The target is an AlpA family transcriptional regulator from Rhodanobacteraceae.

Target sequence: MGHFDIPAAQPIRFLKLPEVLHRLGISRSEFFRRAHTIPNWPLPIRMGLRCVVYSSAEVDAYMQDCVAKRDQQRAA

Starting nanobody, numbered sequentially: QVQLVETGGGLVQAGGSLRLSCAASGNISRFFWLGWYRQAPGKQRELVAAIIDDVEIYYADSVQGRFTISRDNAKNAVYLQMNSLTPEDTAVYFCNASARRAGGRGYGDDYWGQGTQVTVSS

Co-folded model of the target and the binder:
């Protein structure tokens, strides 16, 4: 049993909504439409009175889920 | 089980204002999603405004600056103040609430009111 490296966890970054929209490639209206219906959709985080952010890990997890769904369809 | 009842709809002249109220039969403080939707004849229901996790507020572009969503947890109510109304705002308006699923992400039970008619004459 050899020694192995555990990959370094990507640091969680807090993102403002414009950056989230840019990464997902969708409009603001589509973002909120999906927020109501998609179970693992990124959720807002309050960091202060007027400071609302999103977790980069949640955004990445959603995108990874989309890729996994494509791969499941190929296996069908 | 939660029941939602909308009031405050009616007929109003263009440029006028209405305030919609949504009374809940249960505690709304636990809902992650509180929203107003509308449906005009022959069109699909569209999202108008929402409060998400009491943190984020969304408005559709067509109503931004004219409509204000708010909540009063003590009264178990959600409101939609509608100003500068135009005939294009004519629709049935629905109140909606969703809770998060226990121990997980996403929404749980989804509750809808019966709707209230808003008619804006020119």
């Amino acid at each position: 049993m050899g020694h192995f490296d555990i990959p370094a966890a990507q640091p969680i970054r807090f993102l403002k909504l414009p950056e989230v929209l840019h990464r997902l490639g969708i409009s603001r209206s589509e973002f909120f439409r999906r927020a109501h219906t998609i179970p693992n959709w990124p959720l807002p985080i309050r960091m202060g009175l007027r400071c609302v952010v999103y977790s980069s890990a949640e955004v990445d997890a959603y995108m990874q889920d989309c890729v996994a769904k494509r791969d499941q369809q190929r296996a069908a | 089980q939660v029941q939602l009842v909308e009031t405050g709809g009616g007929l109003v002249q263009a440029g006028g204002s209405l305030r919609l109220s949504c009374a809940a039969s249960g505690n709304i403080s636990r809902f992650f999603w509180l929203g107003w939707y509308r449906q005009a004849p022959g069109k699909q229901r569209e999202l108008v405004a929402a409060i998400i996790d009491d943190v984020e507020i969304y408005y559709a572009d067509s109503v931004q600056g004219r409509f204000t969503i708010s909540r009063d947890n003590a009264k178990n109510a959600v409101y939609l103040q509608m100003n500068s109304l135009t005939p294009e705002d004519t629709a049935v308006y629905f109140c909606n609430a969703s809770a998060r699923r226990a121990g997980g992400r996403g929404y749980g039970d989804d509750y809808w009111g019966q709707g209230t008619q808003v008619t804006v004459s020119s």

Every structure and binding effect below is computed, not measured.

## Mutant 1: Val55 and Tyr107

In the binder's CDR2 loop, Val55 rests against target Pro44, Arg46 and Val52, while Tyr107 in CDR3 meets target His36 and Thr37. What happens on changing valine 55 to isoleucine and tyrosine 107 to proline?

Prediction: Computed binding goes up, making this the running best. Ile55 adds target Ile45 to its contacts, and Pro107 lies along target Thr37, Ile38 and Pro39. Either substitution may improve the nonpolar fit.

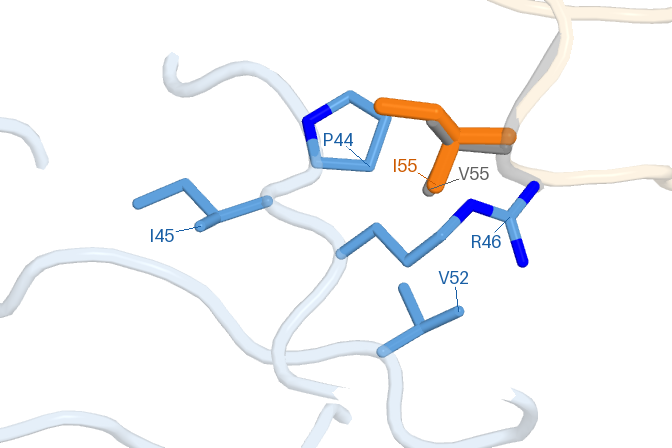
Valine 55 to isoleucine (old side chain gray, new orange) beside target Pro44, Ile45, Arg46 and Val52 (blue). Throughout, dashed lines are the polar contacts of just the one model drawn; only those that persist from model to model count as bonds in the text.

## Mutant 2: Ile52, Asp53 and Gly104

Binder Ile52 contacts target Phe32 and Pro44, Asp53 grazes target Leu43 and Pro44, and CDR3's Gly104 has no steady partner. What about isoleucine 52 to valine, aspartate 53 to serine and glycine 104 to proline?

Prediction: The calculation strongly disfavors them and finds no reliable complex. Altered loop shape is one possible cause.

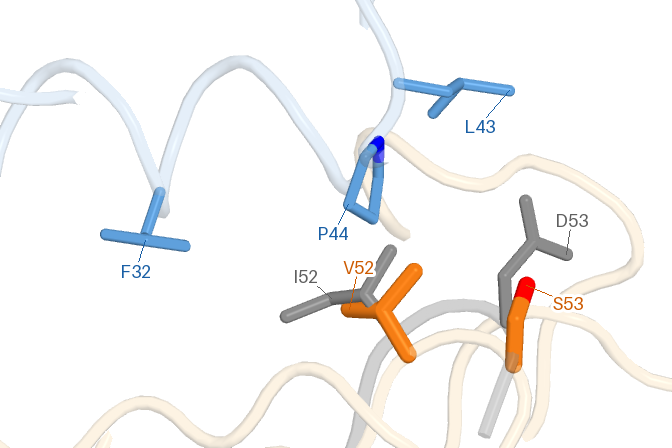
Isoleucine 52 to valine and aspartate 53 to serine, overlaid on the earlier pose by target Phe32, Leu43 and Pro44.

## Mutant 3: Ile55, Tyr58 and Arg105

Binder Ile55 covers the patch around target Ile45, CDR2's Tyr58 lies against target Arg28, Ser29 and Phe32, and CDR3's Arg105 brushes target Pro39. How do isoleucine 55 to valine, tyrosine 58 to phenylalanine and arginine 105 to tyrosine fare?

Prediction: Computed binding drops sharply. Phe58 keeps tyrosine's neighbors and Tyr105 reaches target His36, but Val55 loses target Ile45. That lost packing or the missing Tyr58 hydroxyl may matter.

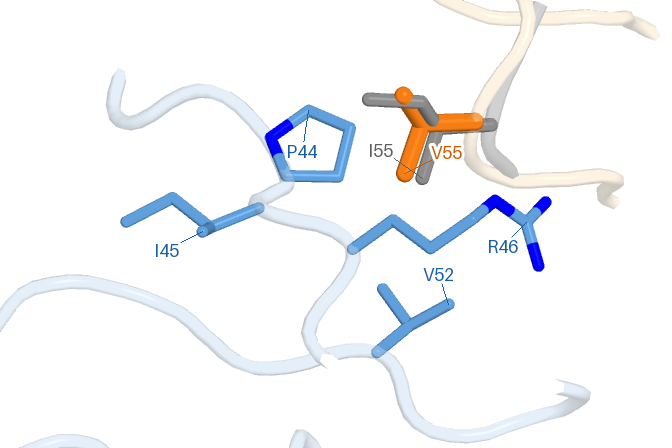
Isoleucine 55 to valine beside target Pro44, Ile45, Arg46 and Val52.

## Mutant 4: Trp33, Glu56 and Pro107

Binder Trp33 in CDR1 covers target Ala35 and His36. CDR2's Glu56 touches target Phe32 and Pro44 and hydrogen-bonds to target Tyr54, while Pro107 spans target Thr37 to Pro39. What follows from tryptophan 33 to serine, glutamate 56 to methionine and proline 107 to leucine?

Prediction: This mutant is heavily disfavored, with no dependable pose. Losing an aromatic ring and a hydrogen bond together is probably costly.

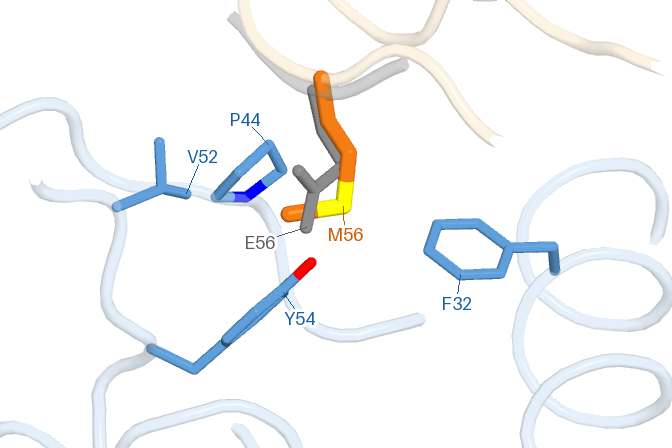
Glutamate 56 to methionine near target Phe32, Pro44 and Tyr54.

## Mutant 5: Phe32, Tyr58 and Pro107

The binder's own Phe32, in CDR1, touches target Leu43. Tyr58 leans on the helix carrying target Arg28, and Pro107 on target Thr37 to Pro39. What if we change phenylalanine 32 to aspartate, tyrosine 58 to alanine and proline 107 to valine?

Prediction: Computed binding falls steeply. The binder cannot be placed confidently, plausibly because two aromatic packing surfaces are gone.

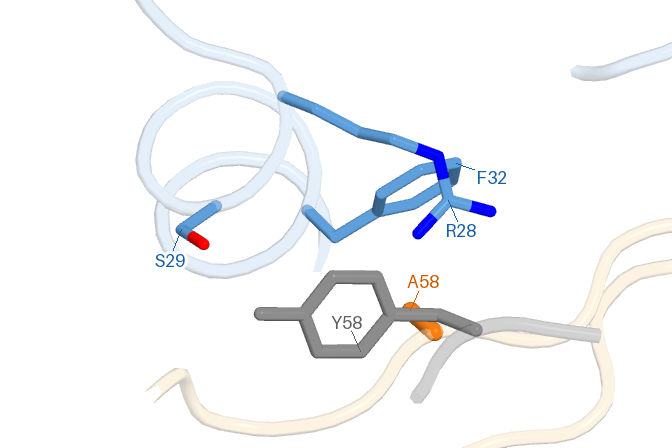
Tyrosine 58 to alanine beside target Arg28, Ser29 and Phe32.

## Mutant 6: Trp33 and Ile52

Binder Trp33 sits on target Ala35 and His36, and Ile52 on target Phe32 and Pro44. What comes of tryptophan 33 to phenylalanine and isoleucine 52 to valine?

Prediction: The pair is favored and joins the running best. Both smaller residues keep their partners. Binder Phe32 gains target Ala35 and His36, and Pro107 also reaches that histidine, though binder Trp112 leaves it. Less bulk may let neighbors settle closer. Valine at position 52 is therefore unlikely to explain mutant 2 by itself.

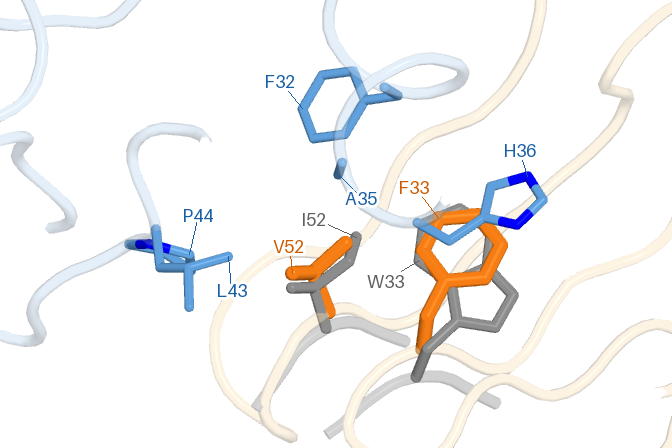
Tryptophan 33 to phenylalanine and isoleucine 52 to valine near target Phe32, Ala35, His36 and Pro44.

## Mutant 7: Gly104 and Asp110

In the binder's CDR3, Gly104 makes no lasting contact and Asp110 hydrogen-bonds to target His36. What do glycine 104 to proline and aspartate 110 to asparagine do?

Prediction: Computed binding goes down. Pro104 only skims target Asn40, and Asn110 target His36. Binder Arg105 loses its hydrogen bonds to the target backbone and its packing against target Glu58, suggesting that proline redirects the loop.

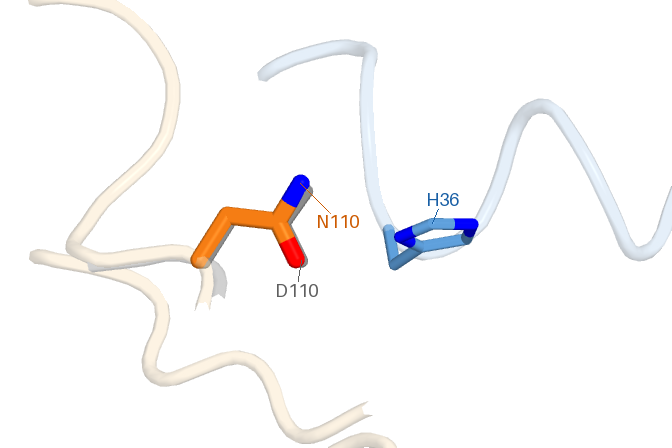
Aspartate 110 to asparagine beside target His36.

## Mutant 8: Asp53, Gly104 and Gly106

Binder Asp53 and Gly106 both graze target Leu43, while Gly104 lacks a regular partner. How about aspartate 53 to serine, glycine 104 to proline and glycine 106 to glutamate?

Prediction: The set is strongly disfavored. Ser53 settles against target Pro44 and Pro104 brushes target Pro39, but Glu106 finds no stable contact. Binder Phe32 loses target His36, and Arg105 again loses contacts. The loop may need glycine's flexibility here.

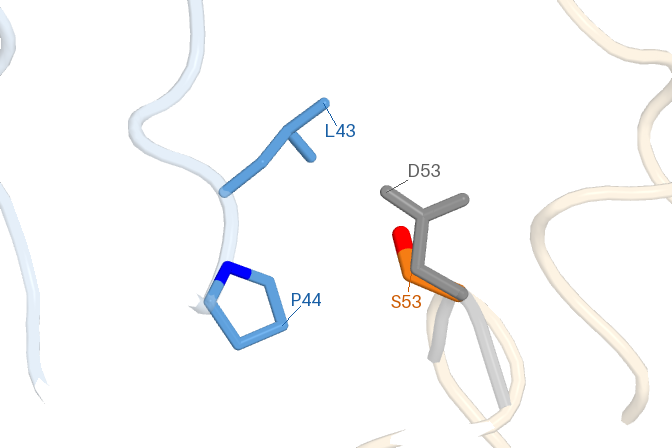
Aspartate 53 to serine near target Leu43 and Pro44.

## Mutant 9: Asp54 and Tyr58

The backbone of binder Asp54, in CDR2, hydrogen-bonds to target Arg46, and Tyr58 contacts target Arg28, Ser29 and Phe32. What is the effect of aspartate 54 to asparagine and tyrosine 58 to phenylalanine?

Prediction: Computed binding goes far down. Phe58 retains those contacts, but Asn54 hardly reaches target Arg46, and binder Ser98 and Arg105 each lose a hydrogen bond. Aspartate's negative charge may help hold CDR2 near the target's arginine.

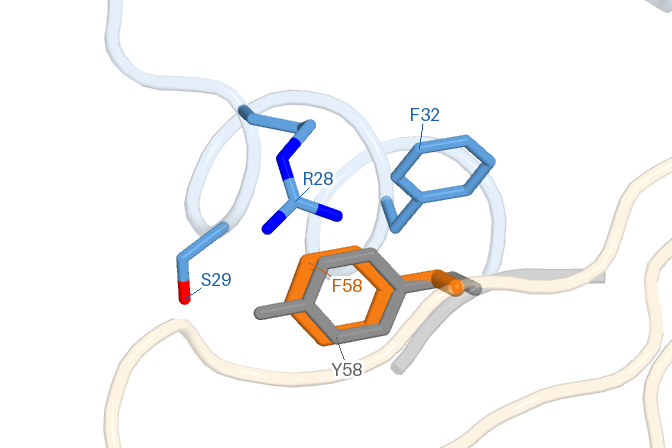
Tyrosine 58 to phenylalanine against target Arg28, Ser29 and Phe32.

## Mutant 10: Tyr58 and Pro107

Binder Tyr58 rests on those same helix residues, and Pro107 on target His36, Thr37 and Ile38. Where do tyrosine 58 to phenylalanine and proline 107 to arginine lead?

Prediction: The calculation heavily disfavors the pair. Phe58 keeps its neighbors, Arg107 contacts only target Pro39, and binder Asp54 loses its bond to target Arg46. Repeated losses with Phe58 suggest the hydroxyl matters, though the contacts do not show why and it is never removed alone.

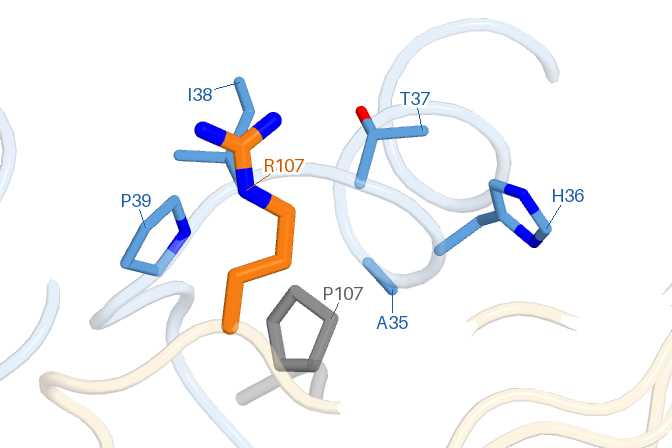
Proline 107 to arginine along target Ala35 to Pro39.

## Mutant 11: Tyr58, Tyr59 and Arg105

Binder Tyr58 and the backbone of Tyr59 both engage target Arg28. Arg105 bonds to the backbone of target Asn40 and Trp41 and forms a salt bridge with target Glu58. What about tyrosine 58 to tryptophan, tyrosine 59 to glutamate and arginine 105 to histidine?

Prediction: Computed binding plunges, and no trustworthy pose emerges. Tryptophan may crowd the target helix, but the three effects cannot be separated.

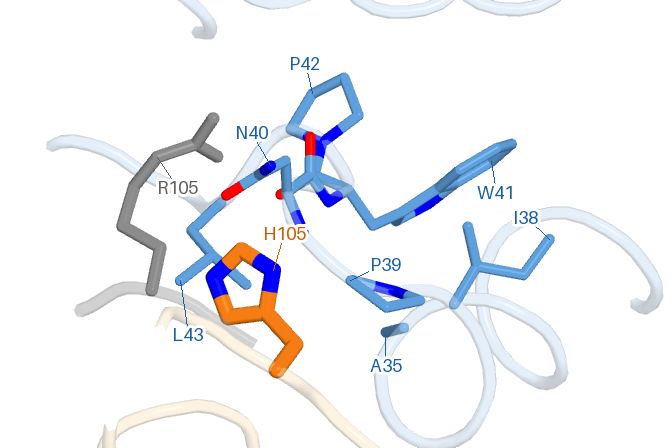
Arginine 105 to histidine, overlaid on the earlier pose near target Pro39, Asn40 and Trp41.

## Mutant 12: Phe33, Tyr59 and Asp110

Binder Phe33 covers target Ala35 and His36, Tyr59 bonds to target Arg28, and Asp110 to target His36. How do phenylalanine 33 to histidine, tyrosine 59 to lysine and aspartate 110 to asparagine compare?

Prediction: They are strongly disfavored, leaving the binder's placement uncertain. A polar ring may suit target Ala35 poorly, and lysine could repel target Arg28.

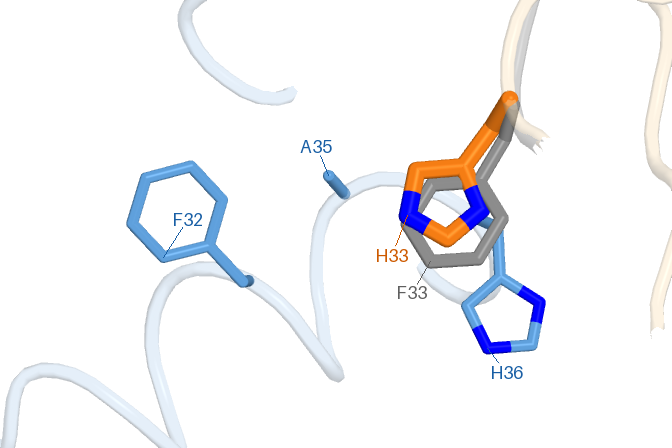
Phenylalanine 33 to histidine, overlaid on the earlier pose by target Phe32, Ala35 and His36.

## Mutant 13: Asp54 and Glu56

Binder Asp54 bonds to target Arg46, while Glu56 lies across target Phe32, Pro44 and Val52 and bonds to target Tyr54. What happens with aspartate 54 to asparagine and glutamate 56 to glycine?

Prediction: Computed binding takes a large fall. Asn54 merely grazes target Arg46, Gly56 barely reaches target Pro44, and binder Tyr37 loses its hydrogen bond to target His36. Glutamate probably supplies both packing and a polar anchor, which glycine cannot.

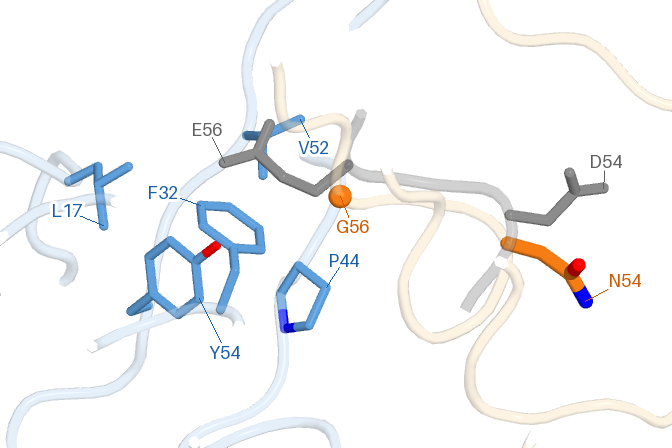
Glutamate 56 to glycine and aspartate 54 to asparagine, with target Phe32, Pro44, Val52 and Tyr54.

## Mutant 14: Asp53 and Glu56

Binder Asp53 lightly touches target Leu43 and Pro44, and Glu56 extends to target Tyr54. What results from aspartate 53 to asparagine and glutamate 56 to threonine?

Prediction: This mutant is heavily disfavored and yields no convincing complex. Threonine may be too short to replace glutamate's hydrogen bond.

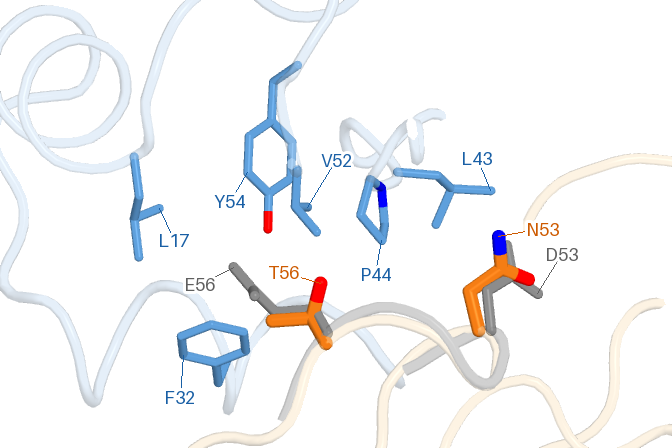
Glutamate 56 to threonine and aspartate 53 to asparagine, with target Phe32, Leu43, Pro44 and Tyr54.

## Mutant 15: Tyr58, Ser98 and Pro107

Binder Tyr58 meets target Arg28, Ser29 and Phe32. In CDR3, Ser98 hydrogen-bonds to target His36 and Pro107 spans target His36 to Ile38. What of tyrosine 58 to histidine, serine 98 to isoleucine and proline 107 to serine?

Prediction: Computed binding goes down sharply, without a reliable pose. Isoleucine cannot make serine's side-chain hydrogen bond, and the other substitutions probably reduce packing.

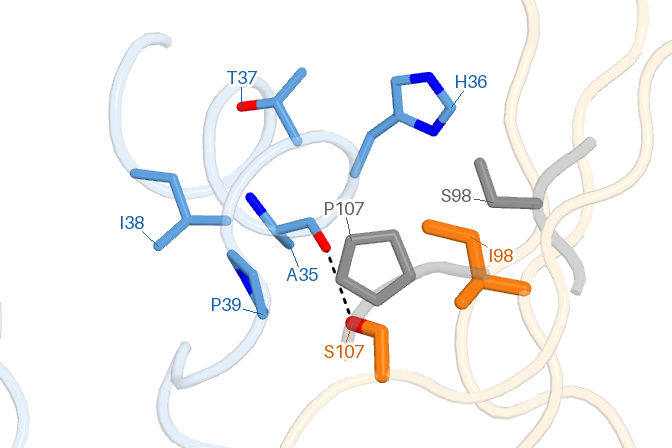
Proline 107 to serine and serine 98 to isoleucine along target Ala35 to Pro39.

## Mutant 16: Arg105, Gly108 and Asp110

Binder Arg105 holds target Asn40, Trp41 and Glu58, Gly108 has no steady contact, and Asp110 bonds to target His36. How do arginine 105 to serine, glycine 108 to proline and aspartate 110 to asparagine fare?

Prediction: Computed binding rises, and all three enter the running best. Ser105 lets go of the target, while Pro108 takes over target His36 and Thr37 from Pro107. Asn110 bonds to both the side chain and backbone of target His36.

Proline may stiffen CDR3, and asparagine, unlike aspartate, can donate a hydrogen bond to a backbone carbonyl. Asn110 makes no such bond in mutant 7, so its value seems to depend on the surrounding loop.

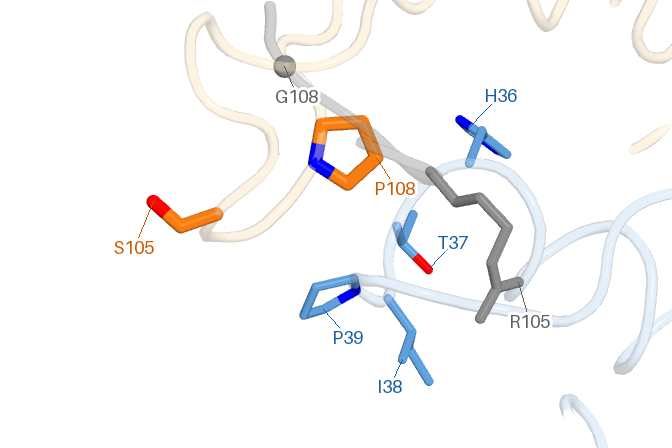
Arginine 105 to serine and glycine 108 to proline near target His36 to Pro39, with the old binder overlaid on the new pose.

## Mutant 17: Phe33 and Gly106

Binder Phe33 presses against target Ala35 and His36, and Gly106 skims target Pro39. What follows from phenylalanine 33 to leucine and glycine 106 to alanine?

Prediction: The calculation strongly disfavors them. Both positions keep their partners, but binder Asn96 and Ser98 lose their hydrogen bonds to target His36, despite some new packing there. An aromatic ring may help orient that histidine, or alanine may distort CDR3.

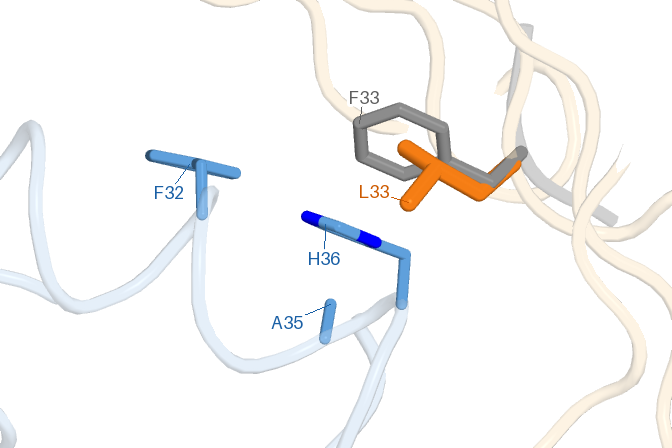
Phenylalanine 33 to leucine beside target Phe32, Ala35 and His36.

## Mutant 18: Phe33 and Gly106 again

Binder Phe33 still sits on target Ala35 and His36, with Gly106 near target Pro39. What about phenylalanine 33 to arginine and glycine 106 to alanine?

Prediction: Computed binding drops steeply, and the pose is unresolved. A charge probably suits this packed site poorly, although Ala106 could contribute here too.

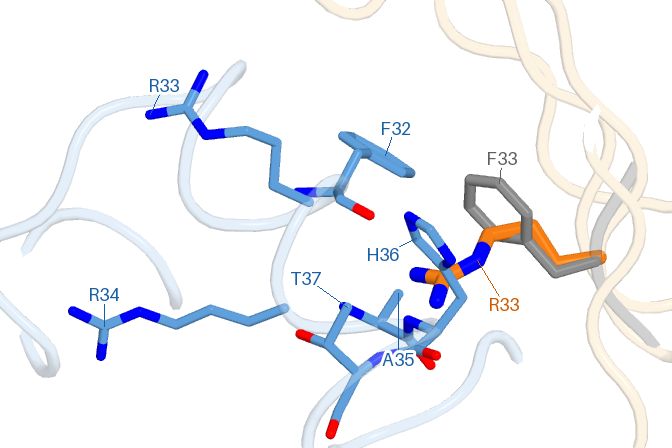
Phenylalanine 33 to arginine, overlaid on the earlier pose along target Phe32 to Thr37.

## What the predictions favor

Mutant 16 is the overall best, with computed binding far above the starting design's. It carries Phe33, Val52, Ile55, Ser105, Pro107, Pro108 and Asn110.

Final sequence: QVQLVETGGGLVQAGGSLRLSCAASGNISRFFFLGWYRQAPGKQRELVAAIVDDIEIYYADSVQGRFTISRDNAKNAVYLQMNSLTPEDTAVYFCNASARRAGGSGPPDNYWGQGTQVTVSS

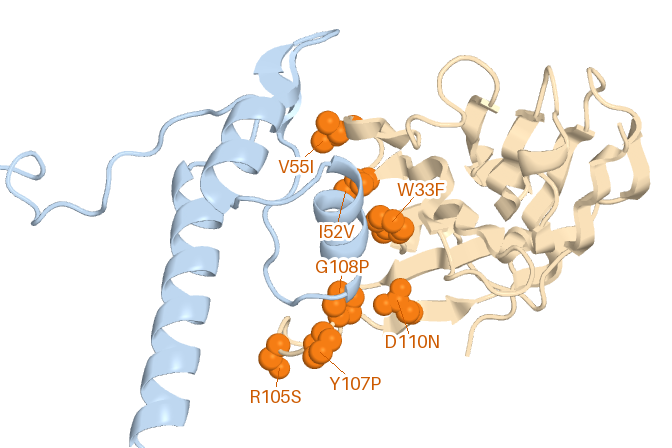
The final complex, with the target pale blue, the binder pale orange and the substituted side chains as orange spheres.

The modelled interface centers on target His36. The predictions favor surrounding it with rings (binder Phe32, Phe33 and Pro108) and hydrogen-bond partners (binder Tyr37, Asn96, Ser98 and Asn110), with Pro107 nearby on target Pro39.

Around target Pro44, they favor branched nonpolar residues at binder positions 52 and 55, alongside acidic Asp54 and Glu56 facing target Arg46 and Tyr54. At target Arg28, the favored design keeps binder Tyr58, the backbone bond from Tyr59 and a salt bridge from framework Asp61.

Because substitutions always come in groups, individual preferences remain inferences. Still, the predictions argue against replacing binder Tyr58, neutralizing CDR2's acids, giving up a hydrophobic aromatic ring at position 33, or adding side chains at Gly104 and Gly106. The salt bridge from binder Arg105 appears expendable when CDR3 fits closely around target His36.